The target is serine O-acetyltransferase from Bacillus.

Target sequence: HILYKLDIPLMPRLMSEYAHSKTGIDIHPGAKIDTNFFIDHGTGIVIGQTSIIGKNVKIYQGVTLGALSIKNSNKYNQTEKQRHPTIEDDVTIYAGATILGGDTIIGRGTVIGGNVWVTKSIPSYSKVVNLPNIQIQSSRL

Starting nanobody binder, numbered sequentially along the chain: QVQLQESGGGLVQPGGSLRLSCAASGSDSPIARMGWYRQPPGKQREWVATILYRGTTRYADSVKGRFAISRDNAKNTVYLQMNDLKPEDTAVYYCNAQTYTESSWGQGTQVTVSS

Here is the predicted structure of the unmutated complex.
């Protein structure tokens, strides 16, 4: 578990200030994070610069809130533009999930399952899960 | 489909103030994000400010401290209070509204800052 220091009234608990150098938790200081943000098993987490995270959000290890590919040649507008997802209140994001894009909004109360890849907005109170396509190749004869 | 109607643009002297409004209609779902963009003469449209349904705001550095975005969720209306206006704020201002399924744009309202 990691406490990240932000300009909000209540902070999640953090390990030492240098957990980033050990665990790979990378929360850009430009991210806007509301109250009661919890990181459970916090390693391999990336939260990009323009991310917006609501109240009571919980994320697990290996979660990325990232940008989609840059198509605009105007460098100035890219640094100020909303490029990272918006996570509304009461969202839970399970381990290894990747959520990308500035137009991507994860609706209030939604649960994002582990290792899913999300590039479109998800309505409130949804559950997003992987439907794996597993090939089983047996070597016995 | 979400329909947007901007109002409040006009001609103002440097240092003056304007308040833009944008009313949204035709949405069956909550409007998760509303915002303002602007297109200065001869330039590409640029982001100005964003406000989420629950009130979280973000601003472009060029307007931070001078502009204030707010919204009235009961009226589905977003406002932009623009203070200490400068000639470089001259642009067509566009309202944007985003639901979980669609993004809609207004037709724009002209703001001109000159003496």
């Amino acid at each position: 578990h990691i406490l990240y220091k932000l300009d909000i009234p209540l902070m999640p608990r953090l390990m030492s200030e240098y957990a980033h150098s050990k665990t790979g938790i990378d929360i850009h200081p430009g991210a806007k994070i509301d109250t009661n943000f919890f990181i459970d098993h916090g390693t391999g987490i990336v939260i990009g610069q323009t991310s917006i995270i609501g109240k009571n959000v919980k994320i697990y290890q290996g979660v990325t809130l990232g940008a989609l590919s840059i198509k605009n040649s105007n460098k100035y507008n890219q640094t100020e533009k909303q490029r990272h997802p918006t996570i509304e209140d009461d969202v839970t994001i399970y381990a290894g999930a990747t959520i990308l894009g500035g137009d991507t909004i994860i609706g209030r109360g939604t649960v994002i399952g582990g290792n899913v890849w999300v590039t479109k907005s998800i309505p409130s109170y949804s559950k997003v899960v992987n439907l794996p396509n597993i090939q089983i190749q047996s070597s016995r004869l | 489909q979400v329909q947007l109607q901007e109002s409040g643009g006009g001609l103002v002297q440097p240092g003056g103030s304007l308040r833009l409004s944008c009313a949204a209609s035709g949405s069956d779902s909550p409007i998760a994000r509303m915002g303002w963009y602007r297109q200065p003469p001869g330039k590409q449209r640029e982001w100005v400010a964003t406000i989420l349904y629950r009130g979280t705001t973000r601003y472009a550095d060029s307007v931070k401290g001078r502009f204030a975005i707010s919204r009235d969720n009961a009226k589905n209306t977003v406002y932009l209070q623009m203070n200490d206006l400068k000639p470089e704020d001259t642009a067509v201002y566009y309202c944007n509204a985003q639901t979980y399924t669609e993004s809609s744009w207004g037709q724009g309202t002209q703001v001109t800052v000159s003496s």

All structures and binding effects here are computed predictions, not measurements.

## Candidate 1: P30I and Q98M

Q: Binder P30, in CDR1, has no steady target contact. Q98, in CDR3, hydrogen-bonds to the backbone of target D103 and rests on I105. With P30I and Q98M, would you predict a stronger or weaker binder?

A: Weaker, with no reliable pose. Methionine cannot make glutamine's hydrogen bond, and losing proline may loosen CDR1, but either replacement could be responsible. The starting design remains the reference, the best so far.

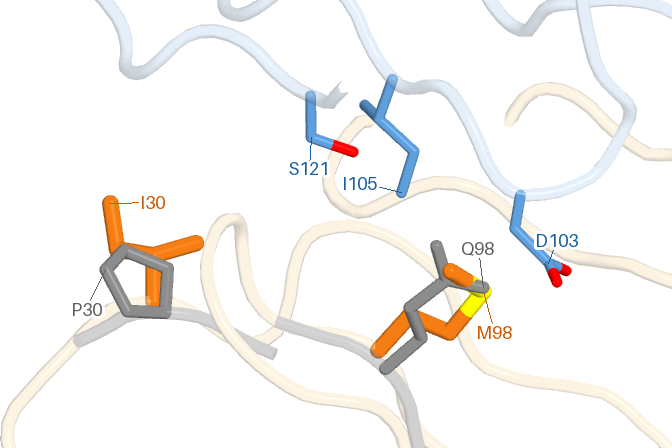
Q98M and P30I near target D103, I105 and S121, with old side chains gray, new ones orange and target residues blue. Throughout, dashed lines are the polar contacts of just the one model drawn; the description keeps to bonds found in a majority of the models.

## Candidate 2: R54A

Q: Binder R54, in CDR2, forms a salt bridge with target D89 but also lies near the positive R108. Is predicted binding impaired by R54A?

A: Not at all; it's greatly enhanced. Alanine only grazes target K55, D89 and R108. Binder R33, T50 and T56 gain packing on target Q82, I52 and K32 respectively, while Q98 loses its hydrogen bond. Repulsion from this partly positive patch probably cost more than the salt bridge gave. R54A joins the reference.

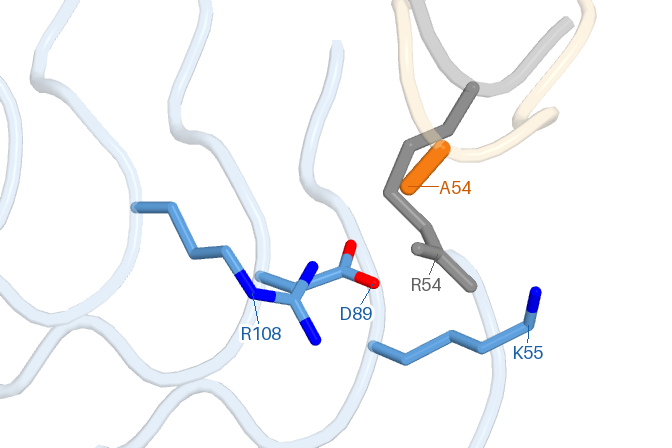
R54A beside target K55, D89 and R108.

## Candidate 3: R33K and Y100F

Q: Binder R33, in CDR1, hydrogen-bonds to target T86 and the G102 backbone and touches Q82 and I105. Binder Y100, in CDR3, hydrogen-bonds to target E88 and S124 and lies against I105, G107, S121 and P123. In the model, do R33K and Y100F weaken or strengthen the association?

A: They weaken it sharply, and the pose becomes uncertain. Lysine lacks arginine's branched hydrogen-bonding group and phenylalanine lacks tyrosine's hydroxyl; either loss could matter.

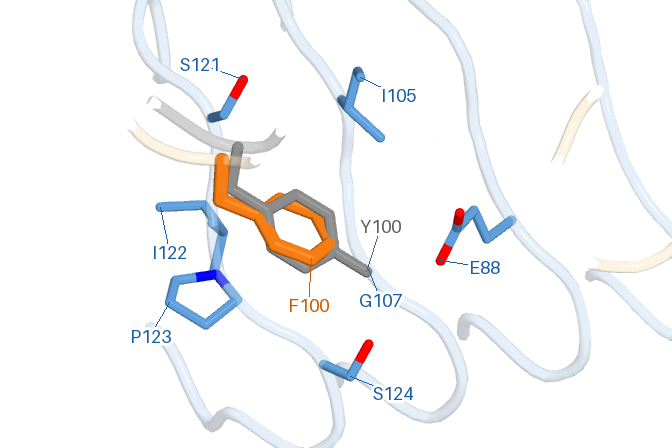
Y100F among target E88, I105, G107 and S121 to S124.

## Candidate 4: A54M and Y100W

Q: Binder A54 just brushes target K55, D89 and R108, while Y100 bridges target E88 and S124. Would you expect A54M with Y100W to bind more strongly or weakly?

A: Far more weakly, with no trustworthy pose. Both side chains grow, and tryptophan may not fit the tyrosine's site, though their effects cannot be separated.

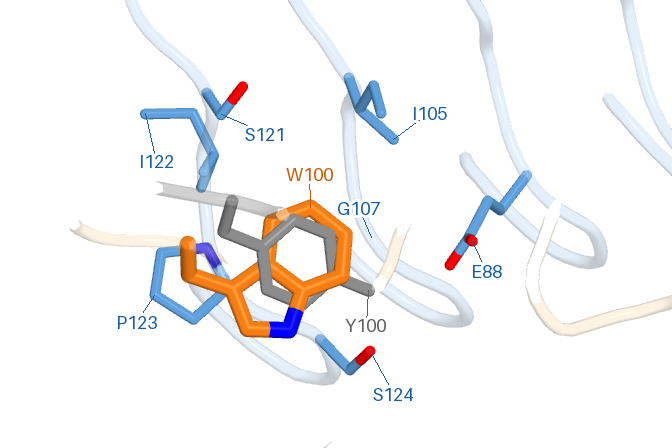
Y100W with target E88, I105, P123 and S124.

## Candidate 5: Y100H

Q: Binder Y100 combines ring packing with hydrogen bonds to target E88 and S124. Is computed binding impaired by Y100H alone?

A: Yes, severely. Histidine keeps the E88 bond and most of the packing, but not the S124 bond. Binder W47 regains contact with target E80, and Q98 its bond to D103, without compensating. Tyrosine's length and hydroxyl seem necessary to reach both partners.

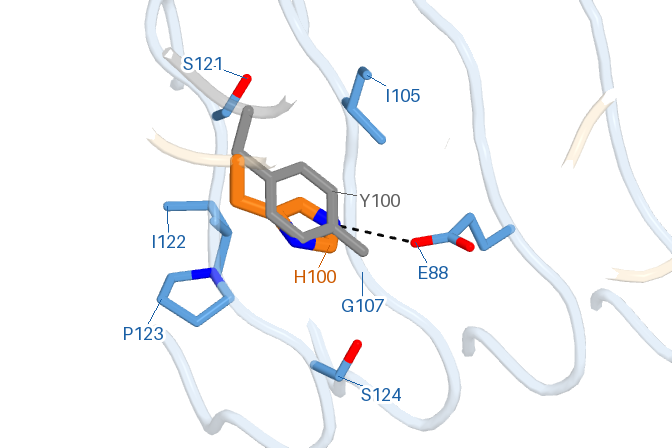
Y100H with target E88, I105 and S124.

## Candidate 6: R58Y and Y100H

Q: Binder R58, in CDR2, hydrogen-bonds to the backbones of target G30 and Q49 and lies across K32, T50 and I52. Binder Y100 links target E88 and S124. Are R58Y and Y100H predicted to weaken or strengthen the association?

A: To weaken it greatly, leaving no dependable pose. Y100H is already costly alone, so this says little about R58Y except that it offers no rescue.

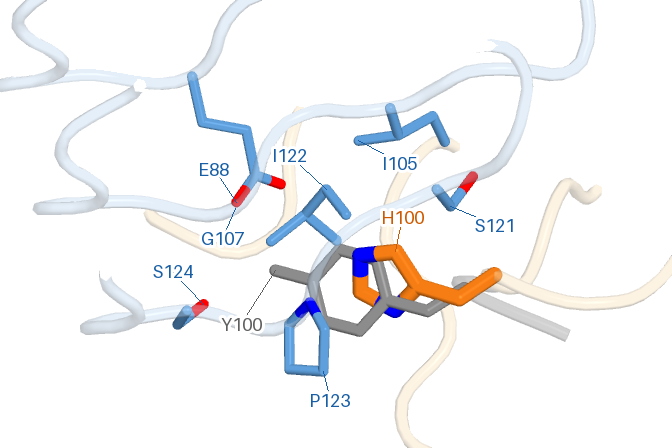
Y100H beside target E88, P123 and S124.

## Candidate 7: R33F and T99Y

Q: Binder R33 bonds to target T86 and G102, while T99, in CDR3, scarcely reaches target I105 and S121. Would R33F with T99Y give a stronger or weaker binder in the model?

A: Much weaker, and its placement is unclear. Phenylalanine cannot supply arginine's hydrogen bonds, a plausible cause, although the added bulk at 99 may contribute.

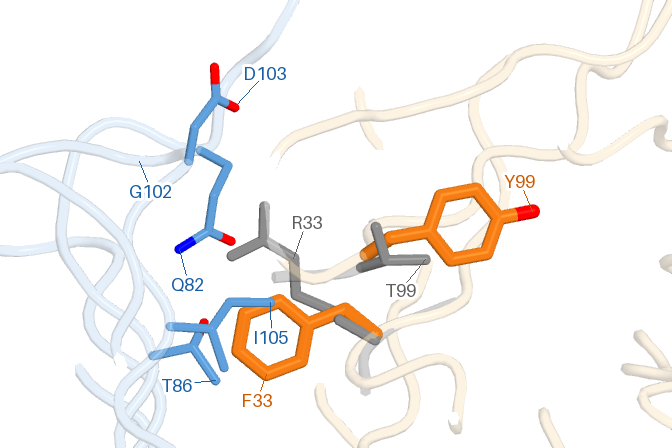
R33F and T99Y laid onto the reference pose, near target Q82, T86, G102, D103 and I105.

## Candidate 8: T57W and Q98F

Q: Binder T57, in CDR2, has only glancing contact with target K32, and Q98 rests on target D103 and I105. Is predicted binding impaired by T57W and Q98F?

A: No, it's enhanced. W57 still only skims K32, and F98 touches the same two residues, so the contacts don't explain the gain. A ring may cover I105 better, but neither replacement is tested alone. Both enter the reference.

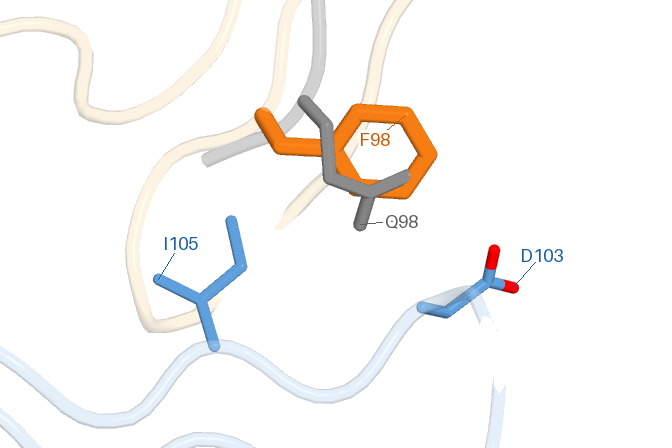
Q98F against target D103 and I105.

## Candidate 9: A32N

Q: Binder A32, in CDR1, sits against target I105. Is A32N expected to weaken or strengthen the association?

A: To weaken it. Asparagine keeps the I105 contact and adds a hydrogen bond to target E88. However, binder Y100 loses its S124 bond and I122 contact, and F98 loses I105. The new polar group probably disturbs the tyrosine, which also binds E88.

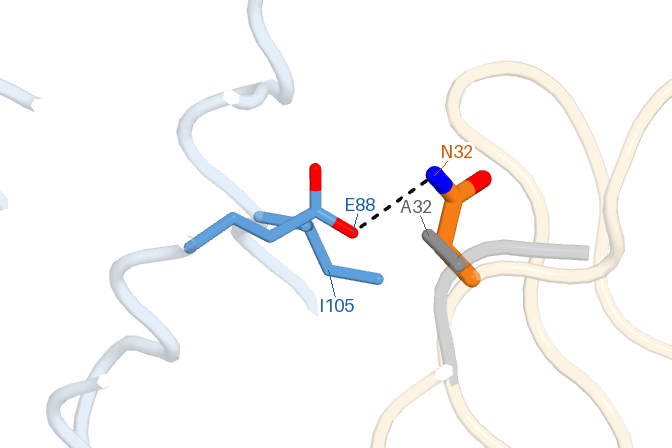
A32N beside target E88 and I105.

## Candidate 10: R33Y and T56A

Q: Binder R33 bonds to target T86 and G102. Binder T56, in CDR2, hydrogen-bonds to target D34 and touches K32. With R33Y and T56A, would you predict a stronger or weaker binder?

A: Far weaker, and the model finds no convincing pose. Alanine cannot make the D34 bond, and tyrosine is unlikely to reproduce arginine's pair, so two polar anchors may go at once.

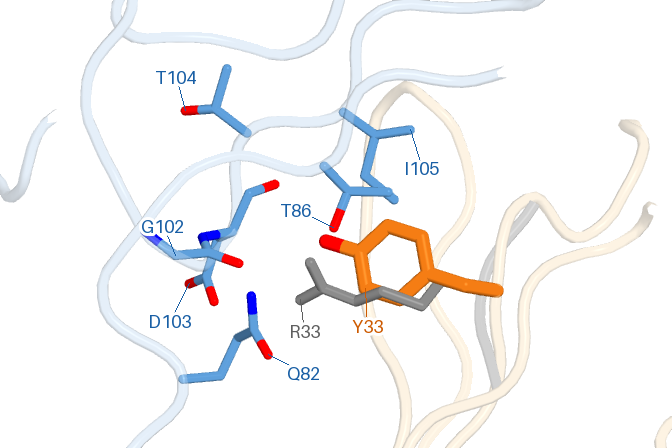
R33Y laid onto the reference pose, near target Q82, T86, G102 and I105.

## Candidate 11: A32P and R58L

Q: Binder A32 touches target I105. Binder R58 bonds to the target's G30 and Q49 backbones and lies over its K32, T50 and I52. Is modelled binding impaired by A32P and R58L?

A: Not at all; it's enhanced. Proline keeps the I105 contact, and leucine keeps arginine's packing without its hydrogen bonds. Binder framework residue W47 gains a backbone hydrogen bond to target E80 and a bond to Q82, although binder E46 nears the like-charged E80 and F98 loses I105. Proline may stiffen CDR1, and leucine may suit the greasy I52 while removing a positive charge beside target K32. The pair shares the credit and joins the reference.

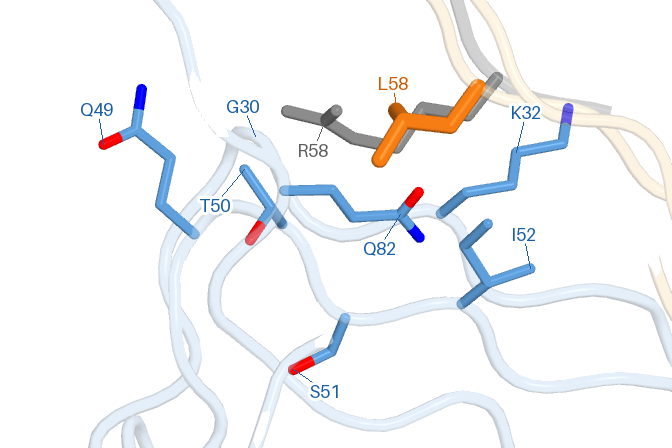
R58L with target G30, K32, Q49, T50 and I52.

## Candidate 12: L52V and L58I

Q: Binder L52, in CDR2, contacts target I52 and T86, while L58 covers target K32, T50 and I52. In the model, do L52V and L58I weaken or strengthen the association?

A: They weaken it. Isoleucine keeps the same partners, but the shorter valine no longer reaches T86. Binder W47 picks up target T50 and loses its Q82 bond. Shape appears to matter as well as hydrophobicity, though either replacement could be the cause.

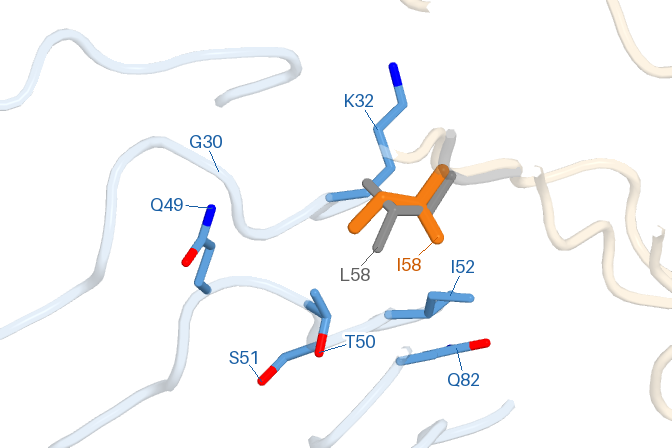
L58I against target K32, T50 and I52.

## Candidate 13: R33Y and A54T

Q: Binder R33 holds target T86 and G102, and A54 sits at the edge of target K55, D89 and R108. Would you expect R33Y with A54T to give a stronger or weaker binder?

A: Much weaker, with the pose in doubt. R33Y is shared with candidate 10, making the lost arginine the likelier cause, but threonine's part is unknown.

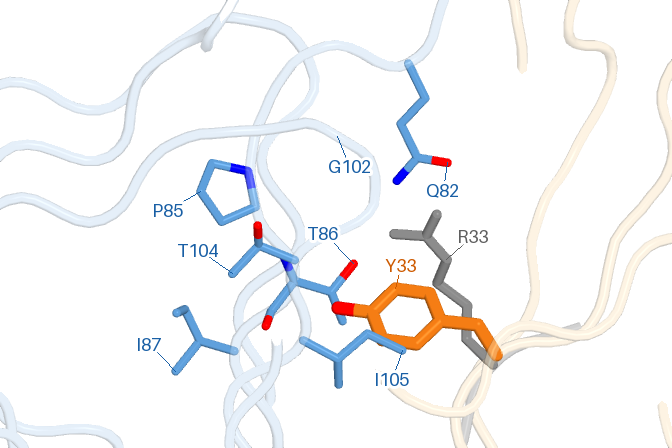
R33Y laid onto the reference pose, beside target T86, G102 and I105.

## Candidate 14: R33Y and Y100F

Q: Binder R33 bonds to target T86 and G102, and Y100 to target E88 and S124. Is predicted binding impaired by R33Y and Y100F?

A: Yes, heavily, and no reliable pose emerges. As in candidate 3, stripping hydrogen-bonding groups from both positions probably leaves too little to orient the binder.

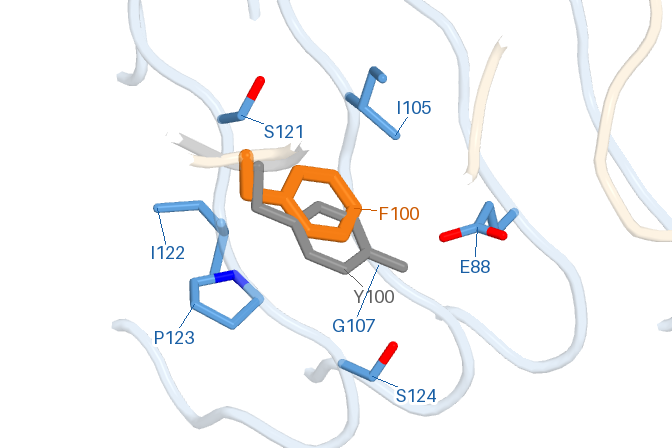
Y100F near target E88, I105 and S124.

## Candidate 15: F98S and Y100L

Q: Binder F98 leans on target D103, while Y100 bonds to target E88 and S124 amid broad packing. Are F98S and Y100L computed to weaken or strengthen the association?

A: To weaken it greatly. Serine only grazes target I105. Leucine touches I105, G107 and P123 but makes neither hydrogen bond, and binder P32 loses I105. Removing both rings probably leaves this surface poorly covered.

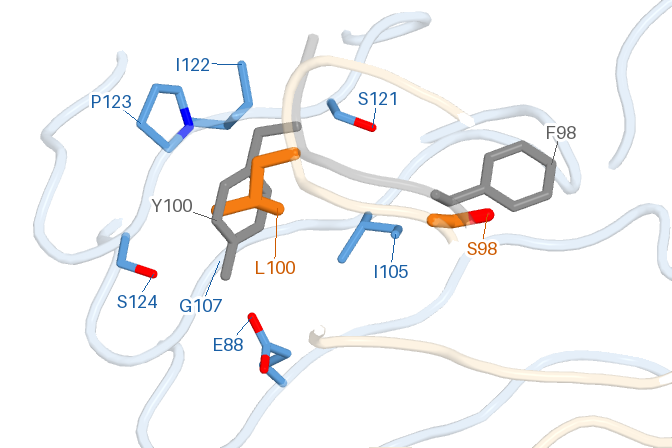
Y100L and F98S with target E88, I105, G107, P123 and S124.

## Candidate 16: L58Q

Q: Binder L58 lies on target K32, T50 and I52. With L58Q, would you predict a stronger or weaker binder?

A: Weaker. Glutamine hydrogen-bonds to the target's G30 backbone but gives up target T50. Binder T56 loses target I52, and A60 loses E80, although binder E46 moves away from that like charge. Snug nonpolar packing seems worth more here than a hydrogen bond.

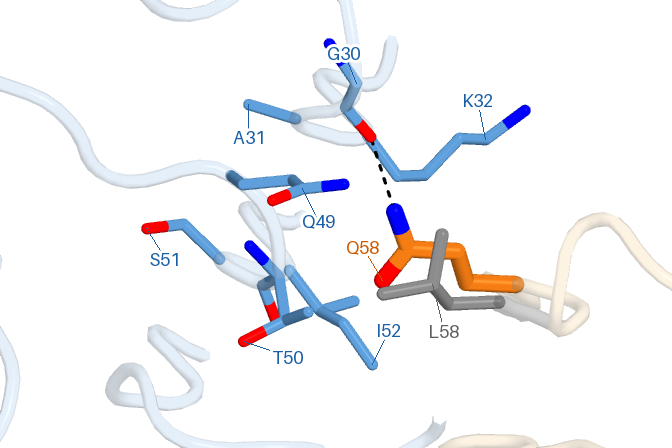
L58Q beside target G30, K32, T50 and I52.

## What this target wants

The best design is candidate 11, carrying A32P, R54A, T57W, R58L and Q98F. It has a confident modelled interface and is predicted to bind far better than the start.

Final sequence: QVQLQESGGGLVQPGGSLRLSCAASGSDSPIPRMGWYRQPPGKQREWVATILYAGTWLYADSVKGRFAISRDNAKNTVYLQMNDLKPEDTAVYYCNAFTYTESSWGQGTQVTVSS

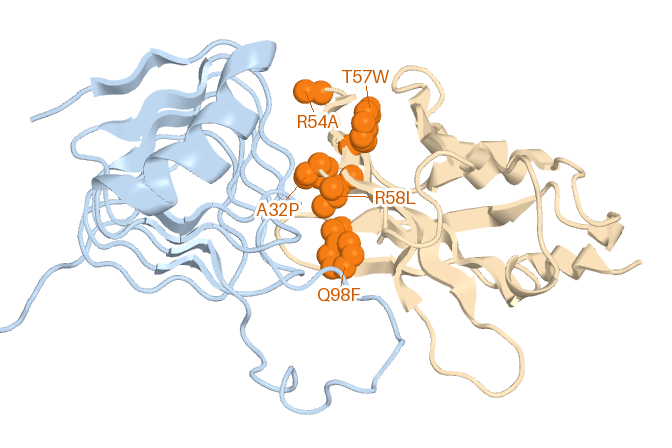
The final complex, with target pale blue, binder pale orange and side chains that differ from the start as orange spheres.

The predictions favor keeping two polar anchors on the binder. Y100 spans target E88 and S124, and R33 bonds to target T86 and the G102 backbone. Every candidate replacing either fares far worse, though only Y100H is tested alone.

Around them, the models prefer well-fitted nonpolar side chains: proline or alanine at binder 32 against target I105, and leucines at 52 and 58 over target I52. F98, beside target D103, and W57 are favored as a pair. Binder T56 adds a hydrogen bond to target D34, while framework residues W47, D61 and S62 bond to target E80.

At binder 54, near target K55 and R108, the predictions favor a small, uncharged alanine over arginine, even at the price of a salt bridge. They also argue against amides at binder 32 or 58, where a new hydrogen bond comes at the expense of existing contacts.